# Fitting a minibinder to a cyanobacterial helix-turn-helix protein

The target was a helix-turn-helix domain protein from Cyanobacteriota, possibly one domain of a longer chain: MSKTFGKRIREARQYKGFSQRDLAALVKVDYTYLSKLENDRAEYPPKEEIIQSLAHHLDLDAYELRDLAGRIAPEDAKVVQELVKTYPKQMPVLFRQMRDNPELAQKFIREATQAESEEE

The starting design was a helical minibinder of 93 residues: MNIEIKFLMAGVYSMSRKNARKFAKALKAVLEMVAKAEEEEVSEEEEKELIEEIKELKKDLLDEAKEVGDPKLKFFAEVMSGMMISSVREARQ

A model of the two together, with the target as the first chain:
Amino acid sequence: MSKTFGKRIREARQYKGFSQRDLAALVKVDYTYLSKLENDRAEYPPKEEIIQSLAHHLDLDAYELRDLAGRIAPEDAKVVQELVKTYPKQMPVLFRQMRDNPELAQKFIREATQAESEEE
Amino acid sequence: MNIEIKFLMAGVYSMSRKNARKFAKALKAVLEMVAKAEEEEVSEEEEKELIEEIKELKKDLLDEAKEVGDPKLKFFAEVMSGMMISSVREARQ
């Protein structure tokens, strides 16, 4: 189970012993908005000032929070995965140009997923 | 098809939630249109409407890539939108 922005915030808040209302007051956001953030229901990533305030009050790395805030929830990724499964005959048609231009796919994959020979 | 799926998912994981939802909706519409074209003719109006939706999505992804400074998302937005538009146009041929 991958960790999301909301789960990271909720776990840190609970570790600190803050209620959602306590944290909302500290960060100066609406309680309902904080609840949406923690439950991965916010429509947009929070503004930078909110990210920094959360990191400050929860003793979290602002870099980590900013990175998580830019990622989709696992739910949205699953929707795309289900489309791949639902349209197996159409996926090759969609990617025909990539097969005709393998340098495009190789370039992006190398940058996005790092070279297979690298280890960390 | 493994490398193509890796490309697709790497792009999706680079997006905000808002744009990932828009992308999934556009991708679904493209796949449905490609599937429909095997049994029915696709109207010029359907093609134009979907292409305009893809262009709006491309703009939103490029704006996000610039705002967050992500060249991988920029490249994905350009390549993926091009492939989606091409597939839509070919569906009518």
């Amino acid at each position: 189970m991958s960790k999301t922005f909301g789960k990271r915030i909720r776990e840190a808040r609970q570790y600190k012993g803050f209620s959602q209302r306590d944290l909302a007051a500290l960060v100066k956001v609406d309680y309902t908005y904080l609840s949406k953030l923690e439950n991965d229901r916010a429509e947009y990533p929070p503004k930078e000032e909110i990210i920094q305030s959360l990191a400050h009050h929860l003793d979290l790395d602002a870099y980590e929070l900013r990175d998580l805030a830019g990622r989709i929830a696992p739910e949205d990724a699953k929707v795309v995965q289900e489309l791949v499964k639902t349209y197996p005959k159409q996926m090759p048609v969609l990617f025909r140009q990539m097969r005709d231009n393998p340098e495009l796919a190789q370039k992006f994959i190398r940058e996005a997923t790092q070279a297979e020979s690298e280890e960390e | 098809m493994n490398i193509e799926i890796k490309f697709l998912m790497a792009g999706v994981y680079s997006m905000s939630r808002k744009n990932a939802r828009k992308f999934a909706k556009a991708l679904k519409a493209v796949l449905e249109m490609v599937a429909k074209a095997e049994e029915e003719e696709v109207s010029e109006e359907e093609e134009k409407e979907l292409i305009e939706e893809i262009k709006e999505l491309k703009k939103d992804l490029l704006d996000e890539a610039k705002e967050v400074g992500d060249p991988k998302l920029k490249f994905f937005a350009e390549v993926m939108s091009g492939m989606m538009i091409s597939s839509v146009r070919e569906a009518r041929q």

The site lay mainly along the target's C-terminal helices, where Val80, Leu83, Tyr87, Leu94, Phe95, Met98 and Phe108 offered a largely hydrophobic surface. The binder covered it with helices 1, 2 and 4, with salt bridges to the target's Asp76 and Arg96 at the margins.

All structures and effects on binding described here were computed, and none was measured. Each round made a substitution in the best design so far, called the template, and was judged against it.

## Round 1: M15F

M15F was predicted to be harmless, with no real gain. The binder's Met15, in the loop after helix 1, only grazed the target's Ile72, and phenylalanine made similarly faint contact with Arg71 and Ile72. Nearby, the binder's Tyr13 gained a backbone hydrogen bond to Arg71 and its Arg17 a salt bridge to Asp67, while helix 4 lost some packing against the target's Leu94. The ring apparently found no pocket to fill, and methionine stayed.

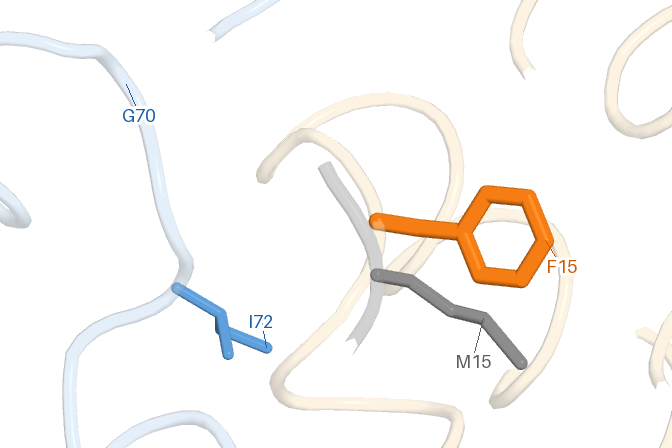
M15F near the target's Gly70 and Ile72, with the old side chain gray, the new one orange and target residues blue. Throughout, dashed lines are the polar contacts of just the one model drawn; the text follows the consensus of the predictions, so the two can differ.

## Round 2: S87T

With S87T, predicted binding was essentially unchanged. Serine and threonine at this helix 4 position both rested against the target's Leu94. There seemed to be room for the extra methyl group but little reward for it, so the template kept serine.

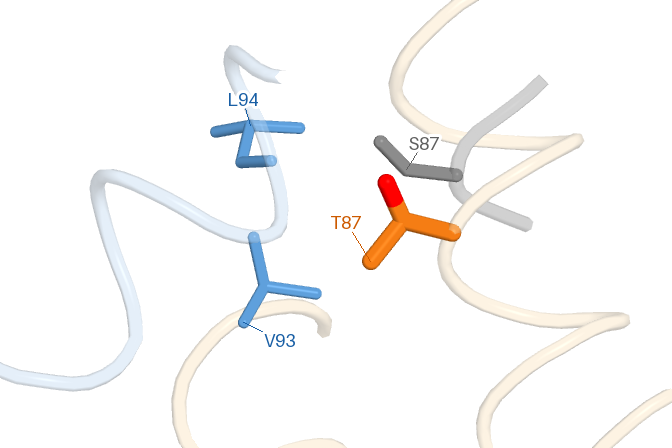
S87T beside the target's Val93 and Leu94.

## Round 3: L31Y

L31Y was predicted to diminish binding sharply. The binder's Leu31, on helix 2, had nestled among the target's Tyr87, Gln90 and Met91. With tyrosine the complex could not be modelled reliably, leaving no new contacts to interpret. A rigid, hydroxyl-tipped ring may have suited this spot less well than a compact aliphatic group. Leucine was retained.

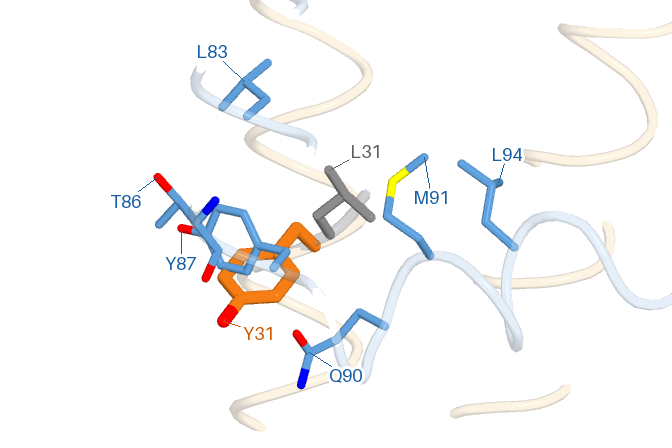
L31Y laid onto the earlier design's pose, with target residues including Tyr87, Gln90 and Met91.

## Round 4: L27W

The L27W variant ranked far lower than the template and was dropped. Leu27, a turn earlier on the binder's helix 2, had made a leucine-to-leucine contact with the target's Leu83. Tryptophan gave no trustworthy binding arrangement. Its indole was plausibly too bulky for the space between the helices.

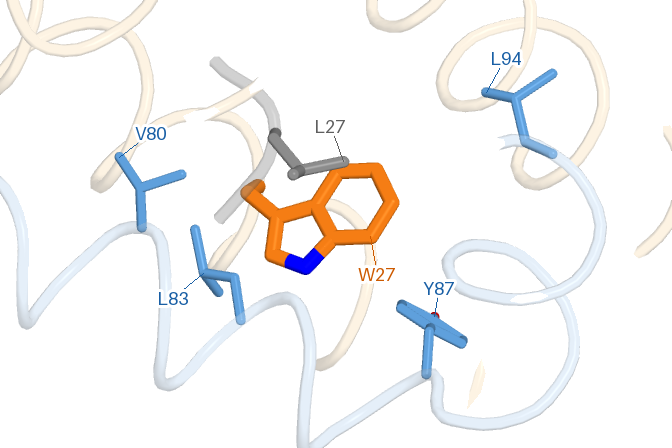
L27W with the target's Val80, Leu83, Tyr87 and Leu94.

## Round 5: L31K

L31K was expected to hurt binding badly. The binder's position in the complex again became uncertain once leucine no longer met the target's Tyr87, Gln90 and Met91. None of those residues could neutralize a lysine, so partly burying its charge was a likely cost. The template kept Leu31.

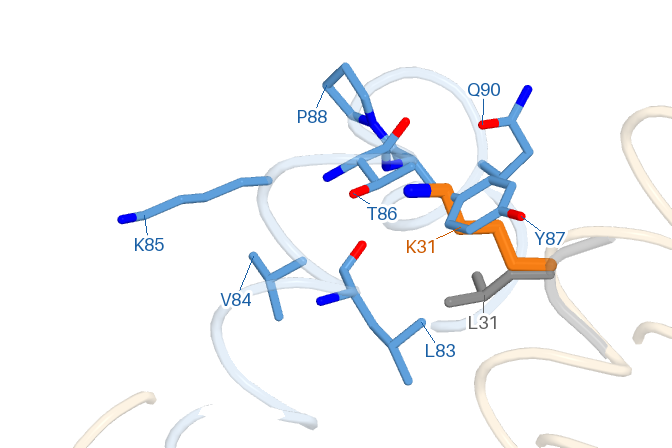
L31K laid onto the earlier design's pose, near the target's Leu83, Tyr87 and Gln90.

## Round 6: F23E

F23E was predicted to be very harmful. The binder's Phe23, on helix 2, had leaned against the target's Val80, and the glutamate variant yielded no dependable model of the complex. A carboxylate is a poor partner for valine, and losing the ring may also have weakened the binder's own core. The substitution was discarded.

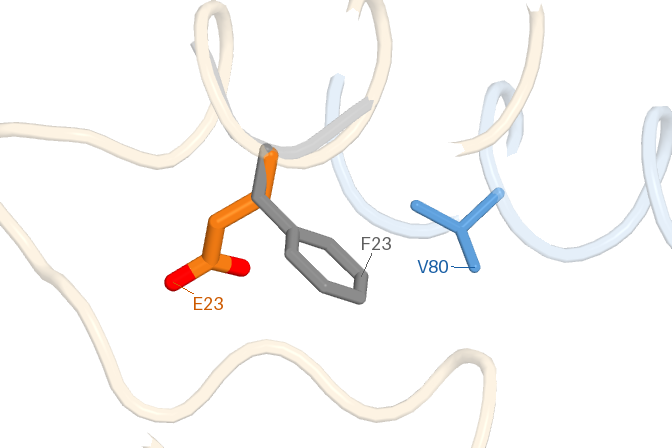
F23E laid onto the earlier design's pose, beside the target's Val80.

## Round 7: E32K

E32K was predicted to boost binding, and the variant became the template. Glutamate at this helix 2 position had lain against the target's Tyr87, and lysine did the same. Farther away, the binder's Arg17 left the target's Ala73 and gained a salt bridge and a hydrogen bond to Asp67, while the binder's Tyr13 gained a backbone hydrogen bond to Arg71.

A lysine can pair favorably with an aromatic face, which may have contributed. The contacts alone did not settle the cause, since similar distant bonds had appeared in round 1 without benefit.

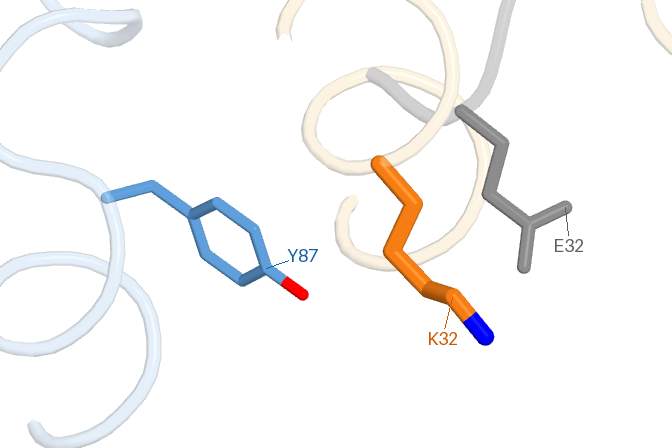
E32K beside the target's Tyr87.

## Round 8: K28E

K28E ranked lower, so lysine stayed. Both side chains touched the target's Leu83 from helix 2, but the binder's Ser16 lost contact with the target's Pro45, and its Arg17 lost packing and a backbone hydrogen bond with Gly70. Lysine's longer hydrocarbon stem may have covered a leucine better. Together with round 7, this suggested that this stretch of helix 2 preferred positive charge to negative.

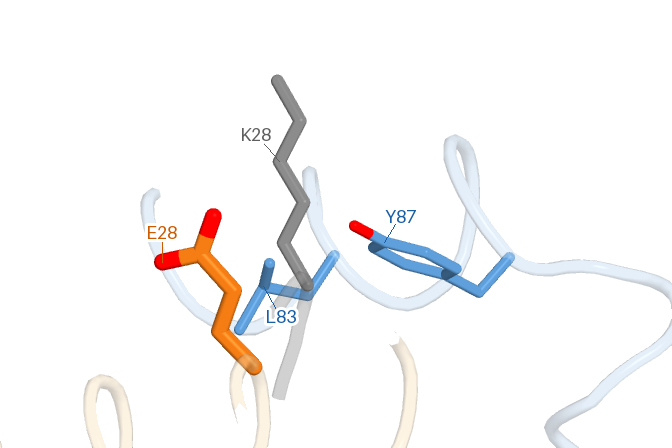
K28E with the target's Leu83 and Tyr87.

## Round 9: V68T

V68T was expected to help binding and was carried forward, joining Lys32 in the template. The binder's Val68, on helix 3, had rested against the target's Lys47. Threonine instead brushed lightly against Tyr33, Tyr44, Pro45 and Lys47. The binder's Lys18 also gained a salt bridge to the target's Glu43, while its Met83 lost contact with Gln97.

Threonine keeps valine's branched shape but exchanges a methyl for a hydroxyl, which plausibly suited this partly polar patch.

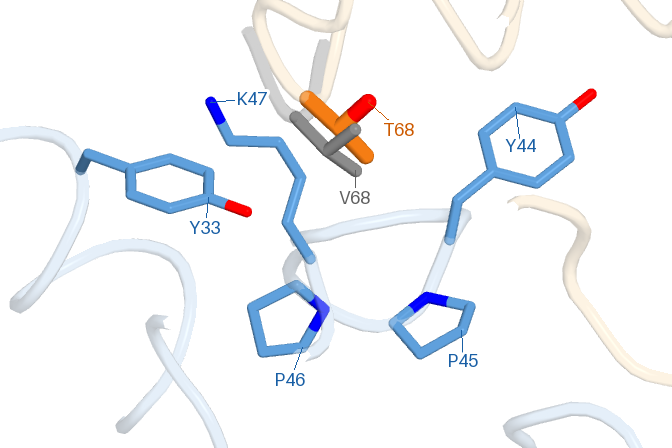
V68T among the target's Tyr33, Tyr44, Pro45 and Lys47.

## Round 10: T68A

T68A was predicted to diminish binding greatly. Alanine held no consistent contact with the target residues that threonine had brushed, and the binder shifted on the target. Light as its contacts were, the branched side chain may have acted as a spacer that seated helix 3. Threonine remained.

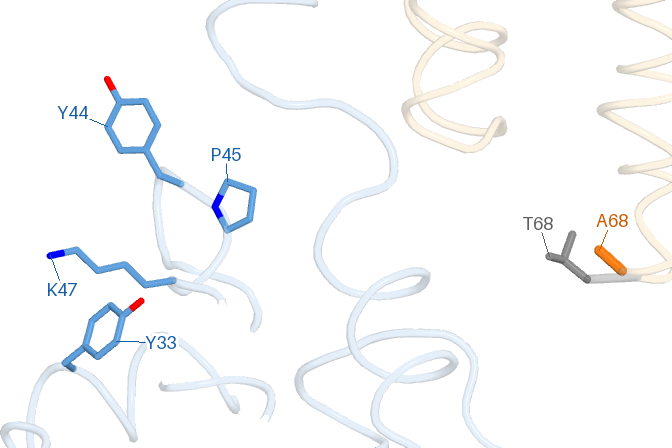
T68A with the target's Tyr33, Tyr44, Pro45 and Lys47.

## Round 11: E64F

E64F ranked far lower and was not kept. Phenylalanine, like the glutamate it replaced on helix 3, lay against the target's Tyr44. The differences came along the binder's helix 1, where Ile3, Lys6 and Phe7 lost the target's Ala105, Ile109 and Met98, respectively. New contacts from the binder's Glu4 to Phe108 and Lys6 to Glu116 evidently did not compensate. Pairing two aromatic rings seemed to come at the price of a rearranged interface, though the local contact did not show why.

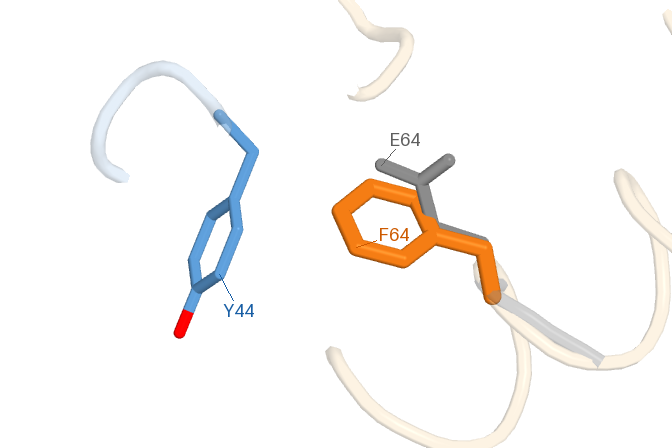
E64F beside the target's Tyr44, with the old binder laid onto the new pose.

## Round 12: E90R

E90R was predicted to be harmless, ranking about level with the template. The binder's Glu90, on helix 4, had formed a salt bridge with the target's Arg96. Arginine lay against that same residue, bringing two positive charges together. The bridge therefore seemed to contribute little, perhaps because water screened it, or because packing between the arginines offset its loss. Glutamate stayed.

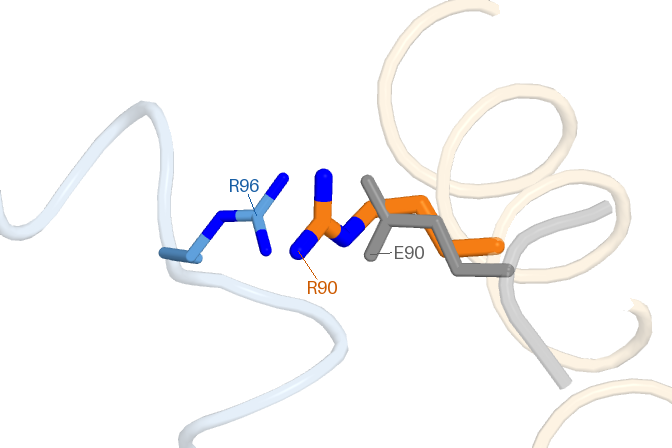
E90R next to the target's Arg96.

## Round 13: T68Y

T68Y was expected to hurt binding severely. Despite its size, tyrosine only skimmed the target's Tyr44 and Pro45, giving up threonine's light contacts with Tyr33 and Lys47. The binder's Val12 and Tyr13 picked up the target's Ile72, but the backbone hydrogen bonds from its Tyr13 to Arg71 and Arg17 to Gly70 disappeared. With alanine apparently too small and tyrosine too large, position 68 seemed to need a compact, branched residue. The template kept threonine.

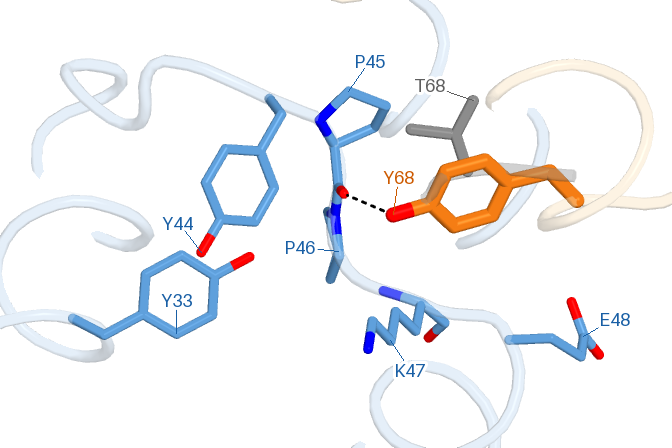
T68Y near target residues including Tyr33, Tyr44, Pro45 and Lys47.

## Round 14: Y13D

Y13D was predicted to be strongly harmful and was set aside. At the end of the binder's helix 1, aspartate preserved the backbone hydrogen bond to the target's Arg71 but lost tyrosine's packing against Ala77. The salt bridge between the binder's Lys18 and the target's Glu43 went too. The backbone bond was evidently not enough, and a short acid probably could not replace the ring's nonpolar cover.

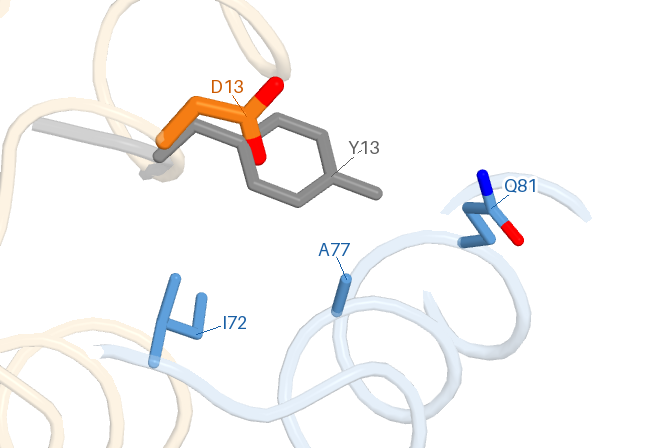
Y13D with the target's Ile72, Ala77 and Gln81.

## Round 15: M9I

The M9I variant ranked far below the template. On helix 1, the binder's Met9 had stretched across the target's Ala77, Val80 and Gln81, whereas isoleucine reached only Gln81. Both are hydrophobic, so shape was the likely issue: isoleucine branches near the backbone and lacks methionine's flexible reach. Methionine was retained.

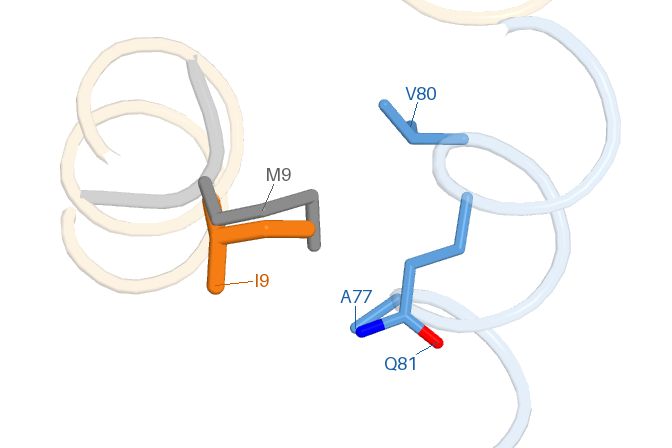
M9I facing the target's Ala77, Val80 and Gln81.

## Round 16: L31Y

L31Y, now made in the template carrying Lys32 and Thr68, was predicted to diminish binding, though by a smaller margin than in round 3. This time the complex could be modelled. Tyrosine kept leucine's contacts with the target's Tyr87, Gln90 and Met91 and added Leu83 and Leu94, while the binder's Phe23 regained contact with Val80.

The extra contacts did not explain the lower rank, although crowding or a buried hydroxyl could have outweighed them. Leucine stayed.

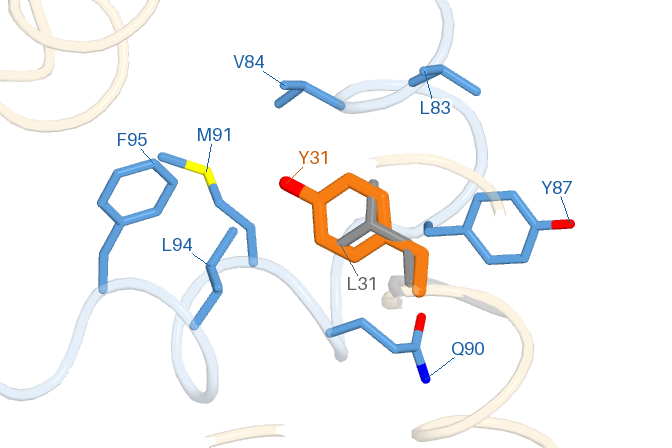
L31Y among target residues including Leu83, Tyr87, Gln90, Met91 and Leu94.

## Round 17: F7M

F7M made little difference to predicted binding. Methionine preserved the contacts of this helix 1 position with the target's Met98, Phe108 and Ile109, and added Phe95. Meanwhile the binder's Ala10 and Lys72 lost Phe108, and its Met80 lost Leu94. Hydrophobic bulk seemed to matter more here than aromaticity. With nothing gained overall, phenylalanine remained.

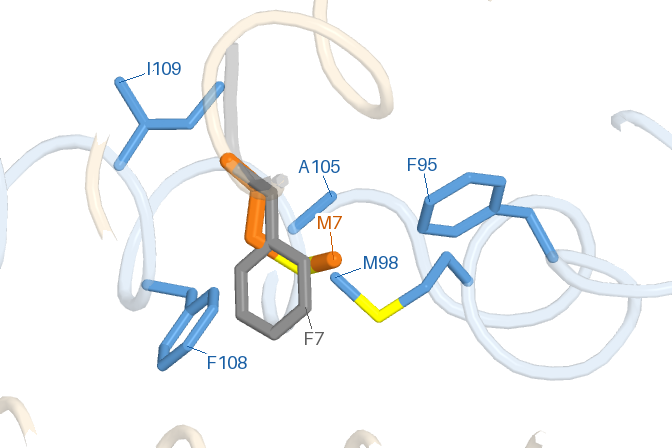
F7M with the target's Phe95, Met98, Ala105, Phe108 and Ile109.

## Round 18: A10S

A10S was predicted to be highly harmful and was rejected. The binder's Ala10, on helix 1, had sat against the target's Phe108, and serine made no lasting target contact. The binder's Phe75 gained the target's Lys107 and Glu111, but its Ile3, Lys6 and Phe7 lost the same contacts as in round 11.

Since round 17 had tolerated losing the Ala10 contact, this wider disturbance probably mattered more. Serine's polarity and weaker helix preference could both have contributed.

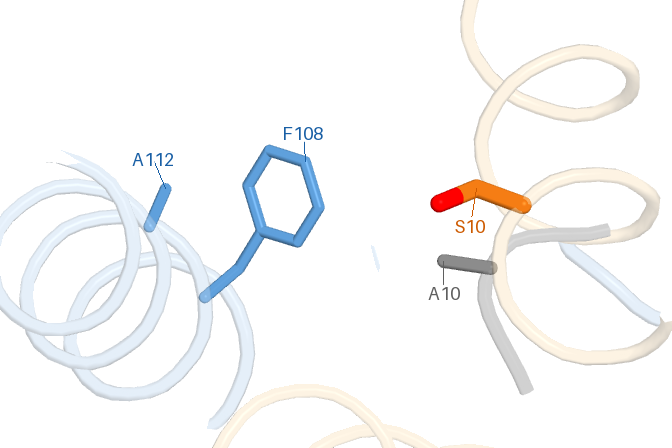
A10S beside the target's Phe108 and Ala112.

## The final design

The best design carried E32K and V68T. It ranked far higher than the start, and its interface was predicted with confidence.

Its sequence was: MNIEIKFLMAGVYSMSRKNARKFAKALKAVLKMVAKAEEEEVSEEEEKELIEEIKELKKDLLDEAKETGDPKLKFFAEVMSGMMISSVREARQ

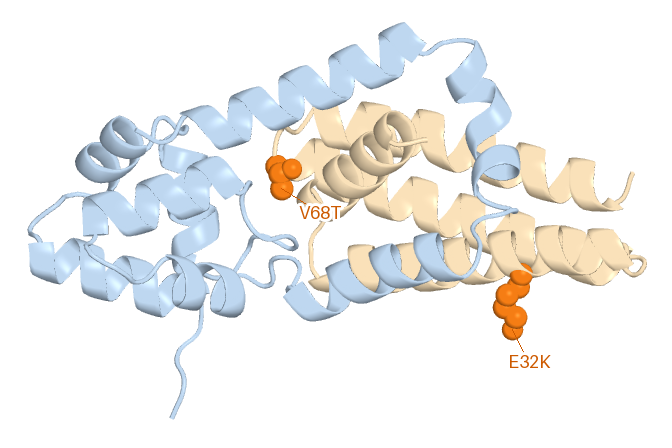
The whole final complex, with the target pale blue, the binder pale orange and the side chains that differ from the start as orange spheres.

## What this target wants from a binder

The predictions favored closely fitted hydrophobic side chains against the target's C-terminal helices. On the binder's helix 1, that meant phenylalanine or methionine at 7, flexible methionine at 9, alanine at 10 and tyrosine at 13. On helix 2, it meant leucines at 27 and 31, facing the target's Leu83 and Tyr87, and phenylalanine at 23, although that ring had no direct target contact in the final model. The binder's Phe75, Phe76, Met80, Met83 and Met84 completed the hydrophobic face but were never varied.

At the edges, the models preferred lysine to glutamate at binder positions 28 and 32, glutamate to phenylalanine at 64, and threonine at 68, beside the target's Tyr44 loop. Binder positions 15, 87 and 90 tolerated the one alternative tried at each.

The predictions argued against charged or polar replacements in the hydrophobic face, larger rings at 27, 31 or 68, isoleucine at 9, and trimming 68 to alanine. They favored the right size and polarity at each position over simply touching more of the target.